An antibody Fv against Wiskott-Aldrich syndrome protein, round by round

A phenylalanine sits on a helix of human Wiskott-Aldrich syndrome protein, with oily leucines and isoleucines nearby and acidic residues on either side. This is the surface our antibody Fv faces. Every structure and outcome here comes from a predictive model, and none has been tested at the bench.

The target sequence is: GHMSGFKHVSHVGWDPQNGFDVNNLDPDLRSLFSRAGISEAQLTDAETSKLIYDFIEDQGGLEAVRQEMRRQ

The starting Fv is: VH: EVKLVESGEGLVKPGGSLKLSCAASGFQFFVYAMSWVRQTPEKRLDWVAYIQAILNRTYYADTVKGRFTISRDNARNTLYLQMSSLKSEDTAMYYCTRGGPQKRTRAFAVWGTGTTVTVSS VL: DIVMTQSQKFMSTSVGDRVSVTCKASQNVNNKVAWYQQKSGQSPKVVIYSASTRASGVPDRFTGSGSGTDFTLTISNVQSEDLAEYFCHQGYSNSWTFGGGTKLEIK

Here is the predicted structure of the unmutated complex.
């Protein structure tokens, strides 16, 4: 098990058909995607958003990405 | 087709500056780690700088730290290398390289055609 | 920095031979080794990554082996188009380093 500071296991909010929910996006992910130049169109596109999701999973999930962002 | 094209070649004097660009096409640039790798006249390959996909954390070879800056513009599909305080040992063919979309590959999977930097008096 | 050593600068061979190019890391790099082929006048091209995985389009006569500190690129049934310089490379650390290269020549 892992503890992320939530009552639930961390969830990135990605859906295979609709991409990321841009209206309810994790604030750390919003900041990251904005700085990386990732548009809302890319976040909601099925194919493109899957690449972004795969990146997050390759890092070890949302908490791993948060830790890397804090390291700067 | 996946393509990386470097530009910005130049002949500069020691202490000078030069900015290299790499235009990427044929793939979703923003999800790939990118690097600059150079090949000296003696044919030695030296990694120069690396920038992560999305997170954009940068790493530099010790020989260029404080003098070179790697950056990227994901909207323009372009990788940059700002070089300053150039030395004769910086003379090389500079290649733009693409990593894999996943961290575990950690190889330079795609290479551009290269652009020449010459530093001499 | 992790030093990657290719002890042979030149190797001579004939078409049809089997050759092995070796590379030694100064410390454990797990399987984070790639091999690059560079033909005269061309950019390097990855042929093996993760120590033993062939890159797309690379003939199966190219095999990579090893882990930890000792790595080998083996070319079976060498063809004239395999004449090139071969470089090993570690991606284990965030200070990627290359071996000095091994030039494969035909007699």
């Amino acid at each position: 098990g892992h503890m992320s500071g939530f009552k639930h296991v961390s969830h990135v909010g990605w859906d295979p058909q609709n991409g990321f929910d841009v209206n309810n996006l994790d604030p750390d992910l919003r900041s990251l995607f904005s700085r990386a130049g990732i548009s809302e169109a890319q976040l909601t596109d099925a194919e493109t958003s899957k690449l972004i999701y795969d990146f997050i999973e390759d890092q070890g999930g949302l908490e791993a990405v948060r830790q890397e962002m804090r390291r700067q | 087709e996946v393509k990386l094209v470097e530009s910005g070649e130049g002949l500069v004097k020691p202490g000078g500056s030069l900015k290299l660009s790499c235009a990427a096409s044929g793939f979703q640039f923003f999800v790939y780690a990118m690097s600059w790798v150079r090949q000296t006249p003696e044919k030695r390959l030296d990694w120069v700088a690396y920038i992560q996909a999305i997170l954009n954390r940068t790493y530099y070879a010790d020989t260029v730290k404080g003098r070179f800056t790697i950056s990227r513009d994901n909207a323009r599909n372009t990788l940059y290398l700002q070089m300053s305080s150039l030395k004769s040992e910086d003379t090389a063919m500079y290649y733009c390289t693409r990593g894999g979309p996943q961290k575990r590959t950690r190889a330079f999977a795609v290479w551009g055609t290269g652009t020449t930097v010459t530093v001499s008096s | 920095d992790i030093v990657m050593t290719q002890s042979q600068k030149f190797m001579s061979t004939s078409v049809g031979d089997r050759v092995s190019v070796t590379c030694k890391a100064s410390q454990n790099v797990n399987n984070k080794v790639a091999w690059y082929q560079q033909k005269s006048g061309q950019s390097p091209k990855v042929v093996i990554y993760s120590a033993s995985t062939r890159a797309s389009g690379v003939p199966d006569r190219f095999t990579g082996s090893g882990s930890g500190t000792d790595f080998t690129l083996t070319i079976s049934n060498v063809q004239s188009e395999d004449l090139a310089e071969y470089f090993c490379h570690q991606g284990y650390s965030n200070s990627w380093t290359f071996g000095g290269g091994t030039k494969l020549e035909i007699k």

Binder residues carry H: for the heavy chain or L: for the light chain, while target residues, such as that phenylalanine, F55, have no prefix. Numbering runs sequentially along each chain. Each round mutates the best design so far and is compared with it.

Round 1 makes H:F30S in CDR-H1 and H:R57S in CDR-H2. H:F30 rests against I38, T48 and I52, while H:R57 forms a salt bridge with E68, touches Q72 and lies near the like charge of R71. Predicted binding goes up, and both mutations are kept. H:S30 only grazes the target, but H:V31 now reaches I38 and I52, and H:Q28 leaves L51 and gains a hydrogen bond to Q42. H:S57 hydrogen-bonds to E68 and Q72. Removing the ring may let CDR-H1 settle differently, though this round cannot divide the credit.

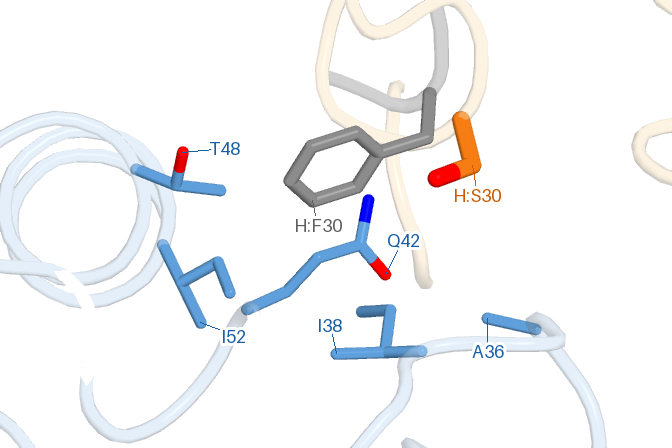
H:F30S near A36, I38, Q42, T48 and I52, with the old side chain gray, the new one orange and target residues blue. These views use one predicted model apiece and draw its polar contacts as dashes; a bond that most other predictions lack is treated as absent in the text.

Round 2 pairs H:V31G with H:K103R in CDR-H3. H:V31 nestles among I38, T48, L51 and I52, whereas H:K103 just brushes D58. In this variant, the binder's predicted hold is much weaker, and the model cannot place it reliably. Glycine has no side chain to cover that hydrophobic patch, which makes it the likelier cause.

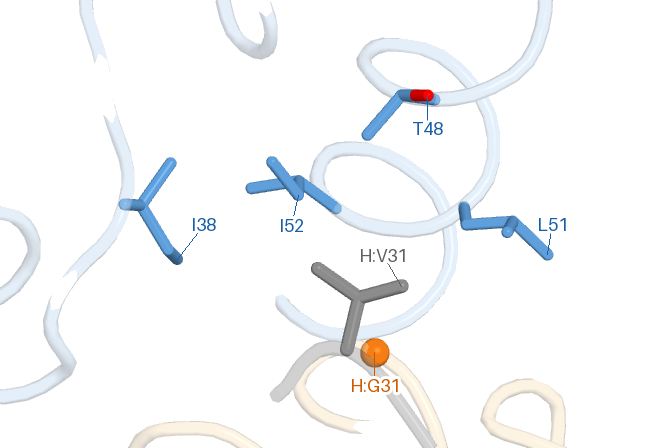
H:V31G with I38, T48, L51 and I52.

Round 3 tries H:V31F and H:L55I. H:V31 covers the patch just described, and H:L55, in CDR-H2, lies against L32, F55, Q59 and E68, its backbone hydrogen-bonded to Q72. Given these mutations, the Fv is predicted to bind worse. H:F31 touches the same residues as valine, but H:I55 misses Q59. Hydrogen bonds from H:Q28 to Q42 and from framework H:N74 to the A36 backbone also vanish. Either the ring or isoleucine's earlier branch could be disturbing the fit.

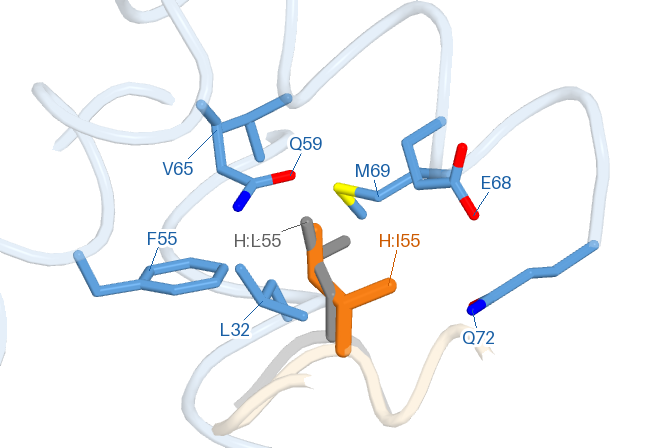
H:L55I among L32, F55, Q59, V65, E68, M69 and Q72.

Round 4 makes H:I54Y and H:L55K. H:I54 is tucked against L32, F33, I38, I52 and F55, and H:L55 shares L32 and F55 with it. The bottom line is far poorer predicted binding, with no dependable model of the complex. A bulky ring and a charge arriving together probably spoil a snug, oily fit.

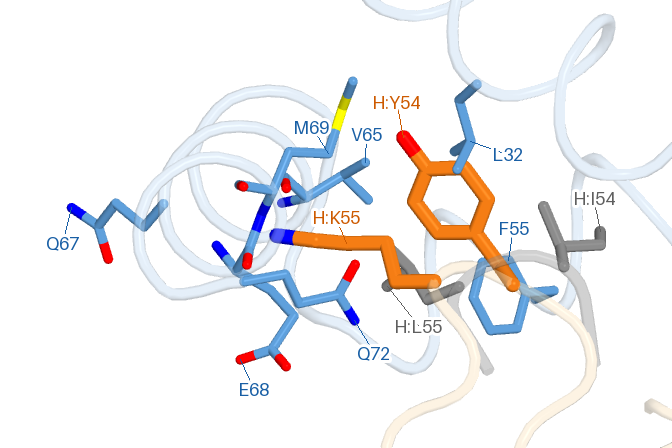
H:I54Y and H:L55K, overlaid on the earlier design's pose, with L32, F55, V65, E68, M69 and Q72.

Round 5 tests H:S57Q, replacing the serine that hydrogen-bonds to E68 and Q72. This one is expected to be looser than the best design so far. Glutamine merely skims E68 and R71, and nearby H:Q52 loses its hydrogen bond to Q59. Being polar seems insufficient here unless the side chain can actually engage a partner.

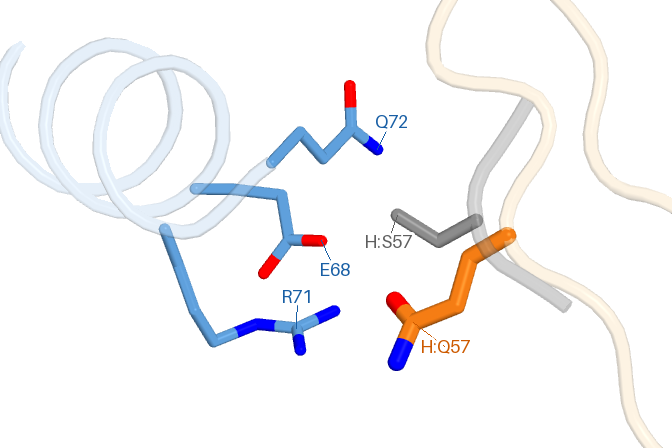
H:S57Q beside E68, R71 and Q72.

Round 6 makes H:S57R, exchanging that same serine for the original arginine. Predicted binding stays about where it is, so serine remains. Arginine regains its salt bridge with E68 but again sits near R71, and attraction and repulsion may partly cancel. Since this reversal costs so little, the gain in round 1 probably came from H:F30S.

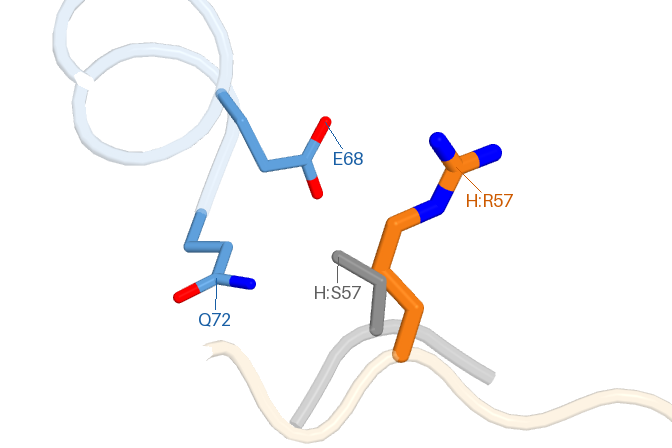
H:S57R beside E68 and Q72.

Round 7 combines H:Q52K and H:S57G in CDR-H2. H:Q52 leans on F55 and hydrogen-bonds to Q59, while H:S57 holds E68 and Q72. The variant's modelled grip is much weaker, and no trustworthy pose emerges. Glycine cannot make serine's side-chain bonds, and lysine may place a charge awkwardly against F55, so both are suspects.

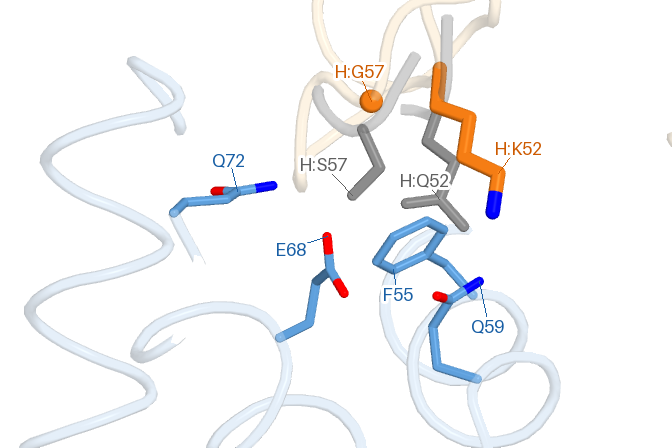
H:Q52K and H:S57G with F55, Q59, E68 and Q72.

Round 8 introduces H:V31Y and H:K103R, replacing the valine on the I38, T48, L51 and I52 patch and the lysine that grazes D58. With these, the Fv is expected to bind about as before, and neither is kept. H:Y31 covers the patch and hydrogen-bonds to Q42, and H:R103 lies against D58 and G60, but H:Q28 and H:N74 lose their bonds to Q42 and A36. Gains and losses appear to balance. Arginine's acceptance here also points toward H:V31G as the trouble in round 2.

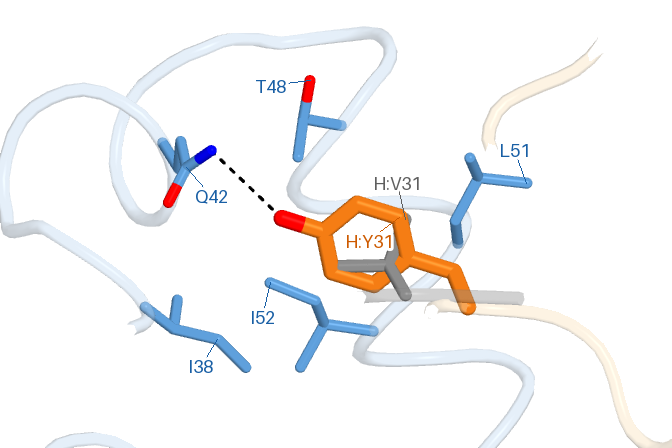
H:V31Y with I38, Q42, T48, L51 and I52.

Round 9 makes H:Q102K, at a CDR-H3 position with no lasting target contact. The upshot is that predicted binding is essentially unaffected, and glutamine stays. Lysine finds no partner either, which may be why little changes, although H:R104 does lose its salt bridge with D54.

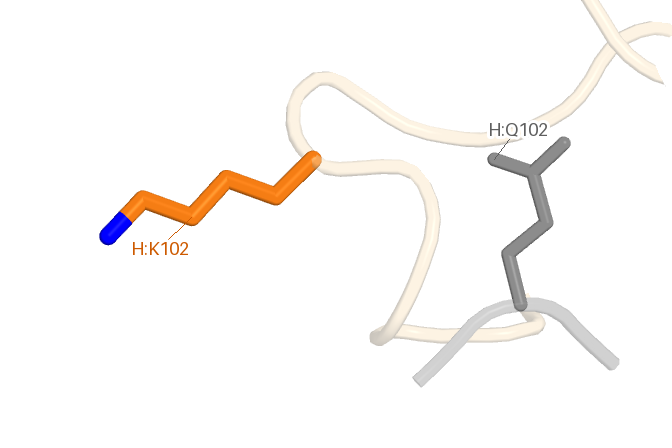
H:Q102K, with the old binder overlaid on the new pose and no target residue near enough to draw.

Round 10 brings H:Q28Y, H:I54Y, H:S57H and H:K103N. The old residues respectively bond to Q42, fill the hydrophobic surface around L32 and F55, bond to E68 and Q72, and brush D58. This variant is predicted to be far looser than the best design so far, and its placement is uncertain. H:I54Y recurs from round 4, suggesting tyrosine is too large there, but it is never tested alone.

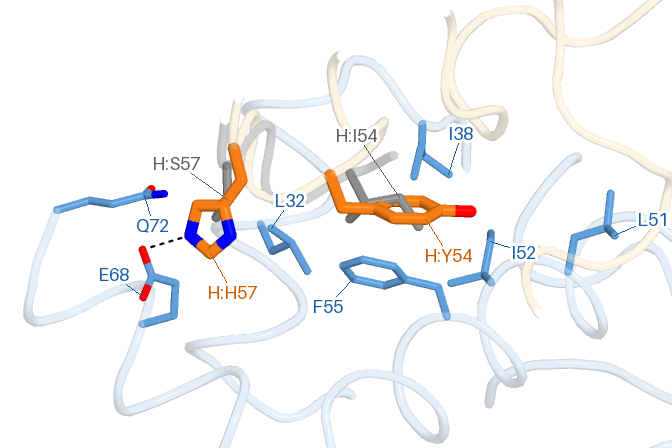
H:I54Y and H:S57H with L32, I38, L51, I52, F55, E68 and Q72.

Round 11 makes H:S57G by itself, removing the side chain that bonds to E68 and Q72. Predicted binding goes down. Glycine keeps only a faint touch on Q72, and H:V31 slips off I38. Serine and arginine both engage E68, whereas glutamine and glycine hardly do, so that contact probably matters. The drop is smaller than in round 7, implying H:Q52K added harm there.

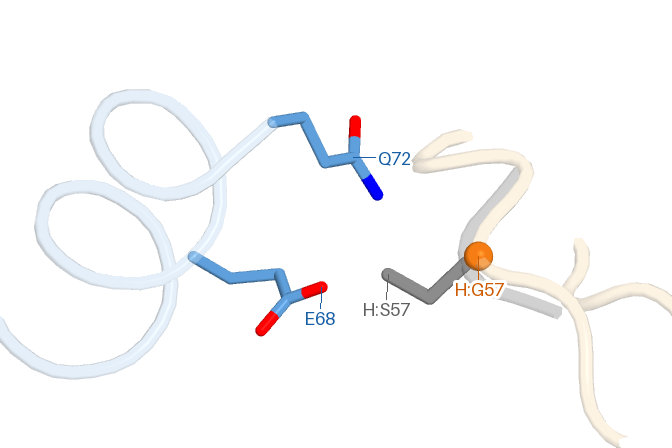
H:S57G beside E68 and Q72.

Round 12 makes H:Q52F, H:A53M, H:K103Y and H:R104K. H:Q52 touches F55 and bonds to Q59, H:A53 grazes F55, H:K103 grazes D58, and H:R104 forms salt bridges with D54 and D58. The variant's computed hold is much weaker. H:F52, H:M53 and H:Y103 all press on F55, and the tyrosine bonds to D58, but the Q59 bond is gone, H:K104 makes no steady contact, and H:S57 releases E68. Extra packing apparently cannot replace these polar links, though no single mutation can be blamed.

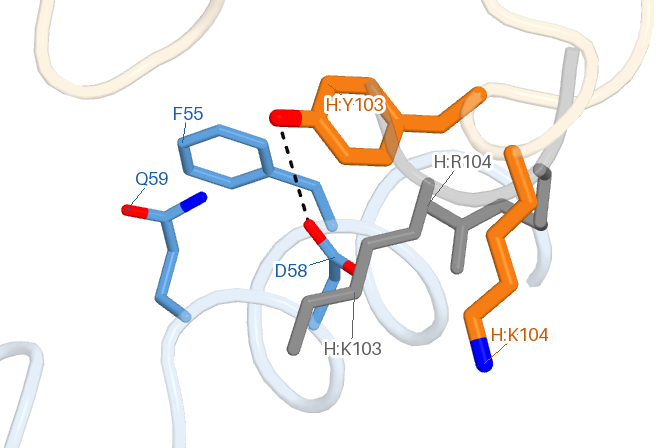
H:K103Y and H:R104K with F55, D58 and Q59, the old binder overlaid on the new pose.

Round 13 makes H:S30K, H:V31L, H:Q102G and H:K103G. H:S30 skims A36, I38 and Q42, H:V31 covers its hydrophobic patch, H:Q102 has no regular partner, and H:K103 brushes D58. Given this set, the Fv is predicted to bind better, and all four are carried forward. H:K30 hydrogen-bonds to the G37 backbone, H:L31 rests on L51, and both glycines lightly touch the helix bearing D58. H:R106 takes over the D58 salt bridge from H:R104. The glycines may let CDR-H3 reshape against the helix, but the credit belongs to the group.

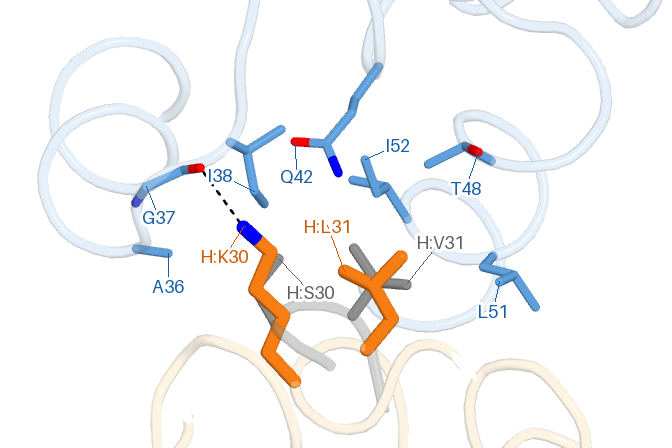
H:V31L and H:S30K with A36, G37, I38, Q42, T48, L51 and I52.

Round 14 tries L:S93T in CDR-L3, where serine has no sustained contact with the target. The result is about the same predicted binding, so serine stays. Threonine makes no steady contact either, as one might expect for a conservative change outside the interface.

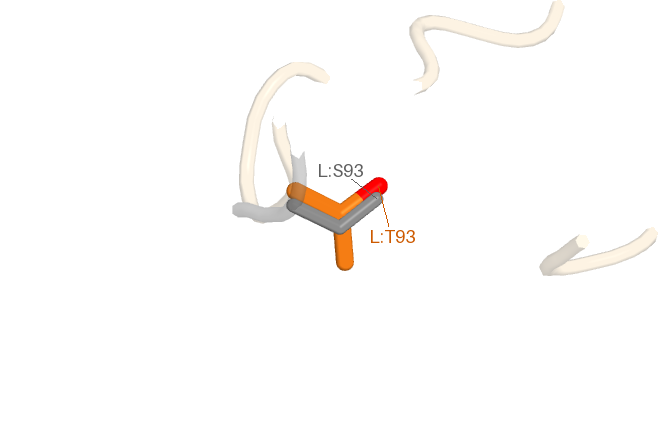
L:S93T, with no target residue near enough to draw.

Round 15 pairs H:L55Y with H:G102A. H:L55 lies against L32, F55, Q59 and E68, and H:G102 skims L51, D54, F55 and D58. This variant is modelled as far looser than the best design so far. H:Y55 keeps leucine's partners and H:A102 packs against L51 and D54, yet H:S57 loses Q72 and H:R106 loses its D58 salt bridge. Either larger side chain may be nudging its loop out of position.

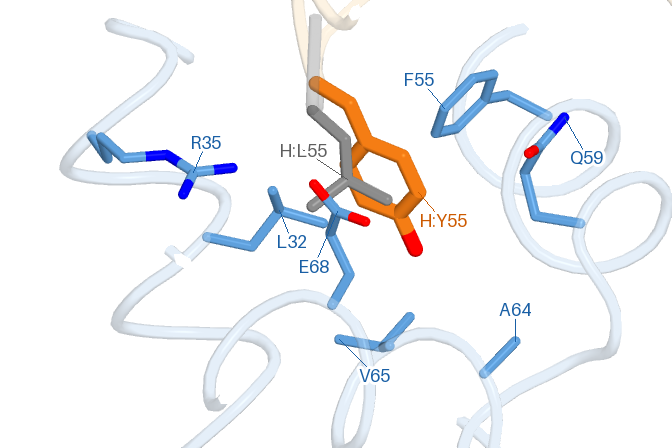
H:L55Y among L32, R35, F55, Q59, A64, V65 and E68.

Round 16 tests H:G102F, at the glycine that skims the helix from L51 to D58. Predicted binding falls. The ring finds no stable contact, and the salt bridges from H:R104 to D54 and H:R106 to D58 both break. Glutamine and lysine were interchangeable here in the earlier loop, but the reshaped loop may need glycine's small size or flexibility.

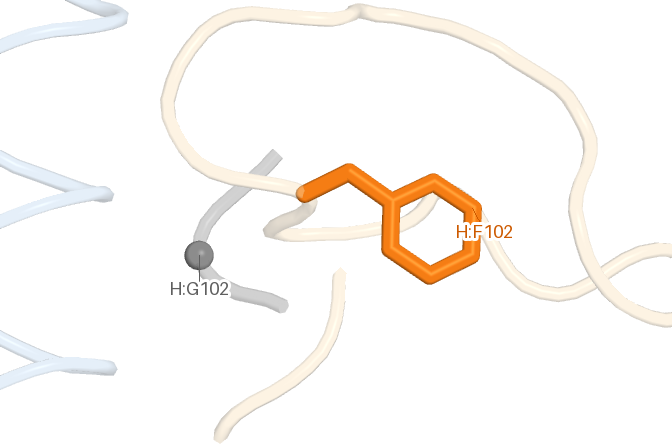
H:G102F, with the old binder overlaid on the new pose and no target residue near enough to draw.

Round 17 makes H:A33I in CDR-H1, where alanine has no consistent target contact. In this variant, the predicted hold is stronger, and the mutation is kept. Isoleucine only brushes D58, while H:K30 gains a hydrogen bond to the A36 backbone. These contacts hardly explain the gain, and the larger side chain may instead brace the surrounding loops.

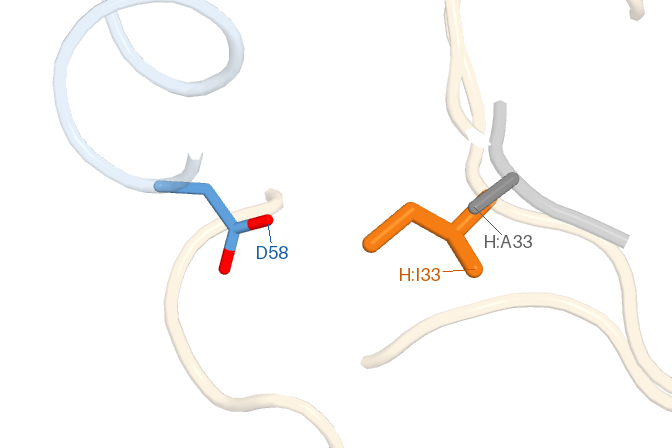
H:A33I beside D58.

That variant is the best overall, with a confidently modelled interface and far better predicted binding than the start, from which it differs by H:F30K, H:V31L, H:A33I, H:R57S, H:Q102G and H:K103G.

Its sequence is: VH: EVKLVESGEGLVKPGGSLKLSCAASGFQFKLYIMSWVRQTPEKRLDWVAYIQAILNSTYYADTVKGRFTISRDNARNTLYLQMSSLKSEDTAMYYCTRGGPGGRTRAFAVWGTGTTVTVSS VL: DIVMTQSQKFMSTSVGDRVSVTCKASQNVNNKVAWYQQKSGQSPKVVIYSASTRASGVPDRFTGSGSGTDFTLTISNVQSEDLAEYFCHQGYSNSWTFGGGTKLEIK

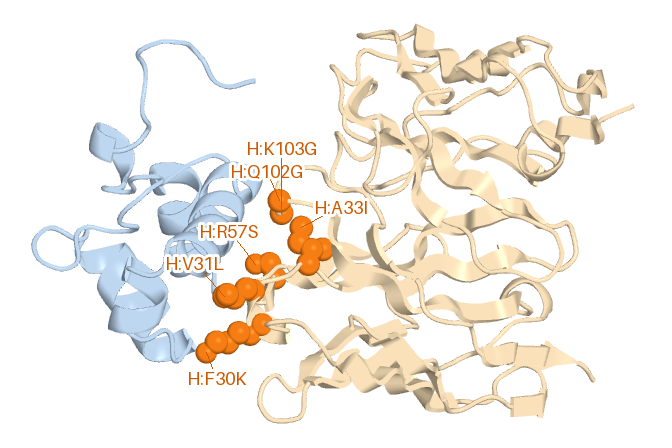
The final complex, with the target pale blue, the binder pale orange and side chains that differ from the start as orange spheres.

The predictions favor a heavy-chain interface with a hydrophobic center. H:I54 and H:L55 supply medium-sized aliphatic side chains for L32 and F55, while H:L31 and H:Y32 cover L51. Around them, the model favors well-placed polar groups: H:Q28 for Q42 and T48, H:K30 for the A36 and G37 backbone, H:Q52 for D58 and Q59, and a serine or arginine at H:57 for E68. H:R104 and H:R106 meet the acidic D54 and D58, apparently helped by glycine at H:102, and isoleucine is preferred to alanine at H:33.

The predictions argue against phenylalanine at H:30 or H:102, and against glycine or glutamine at H:57. With less certainty, because these changes came in groups, they also discourage glycine at H:31, tyrosine at H:54, and replacing H:Q52, H:L55 or H:R104.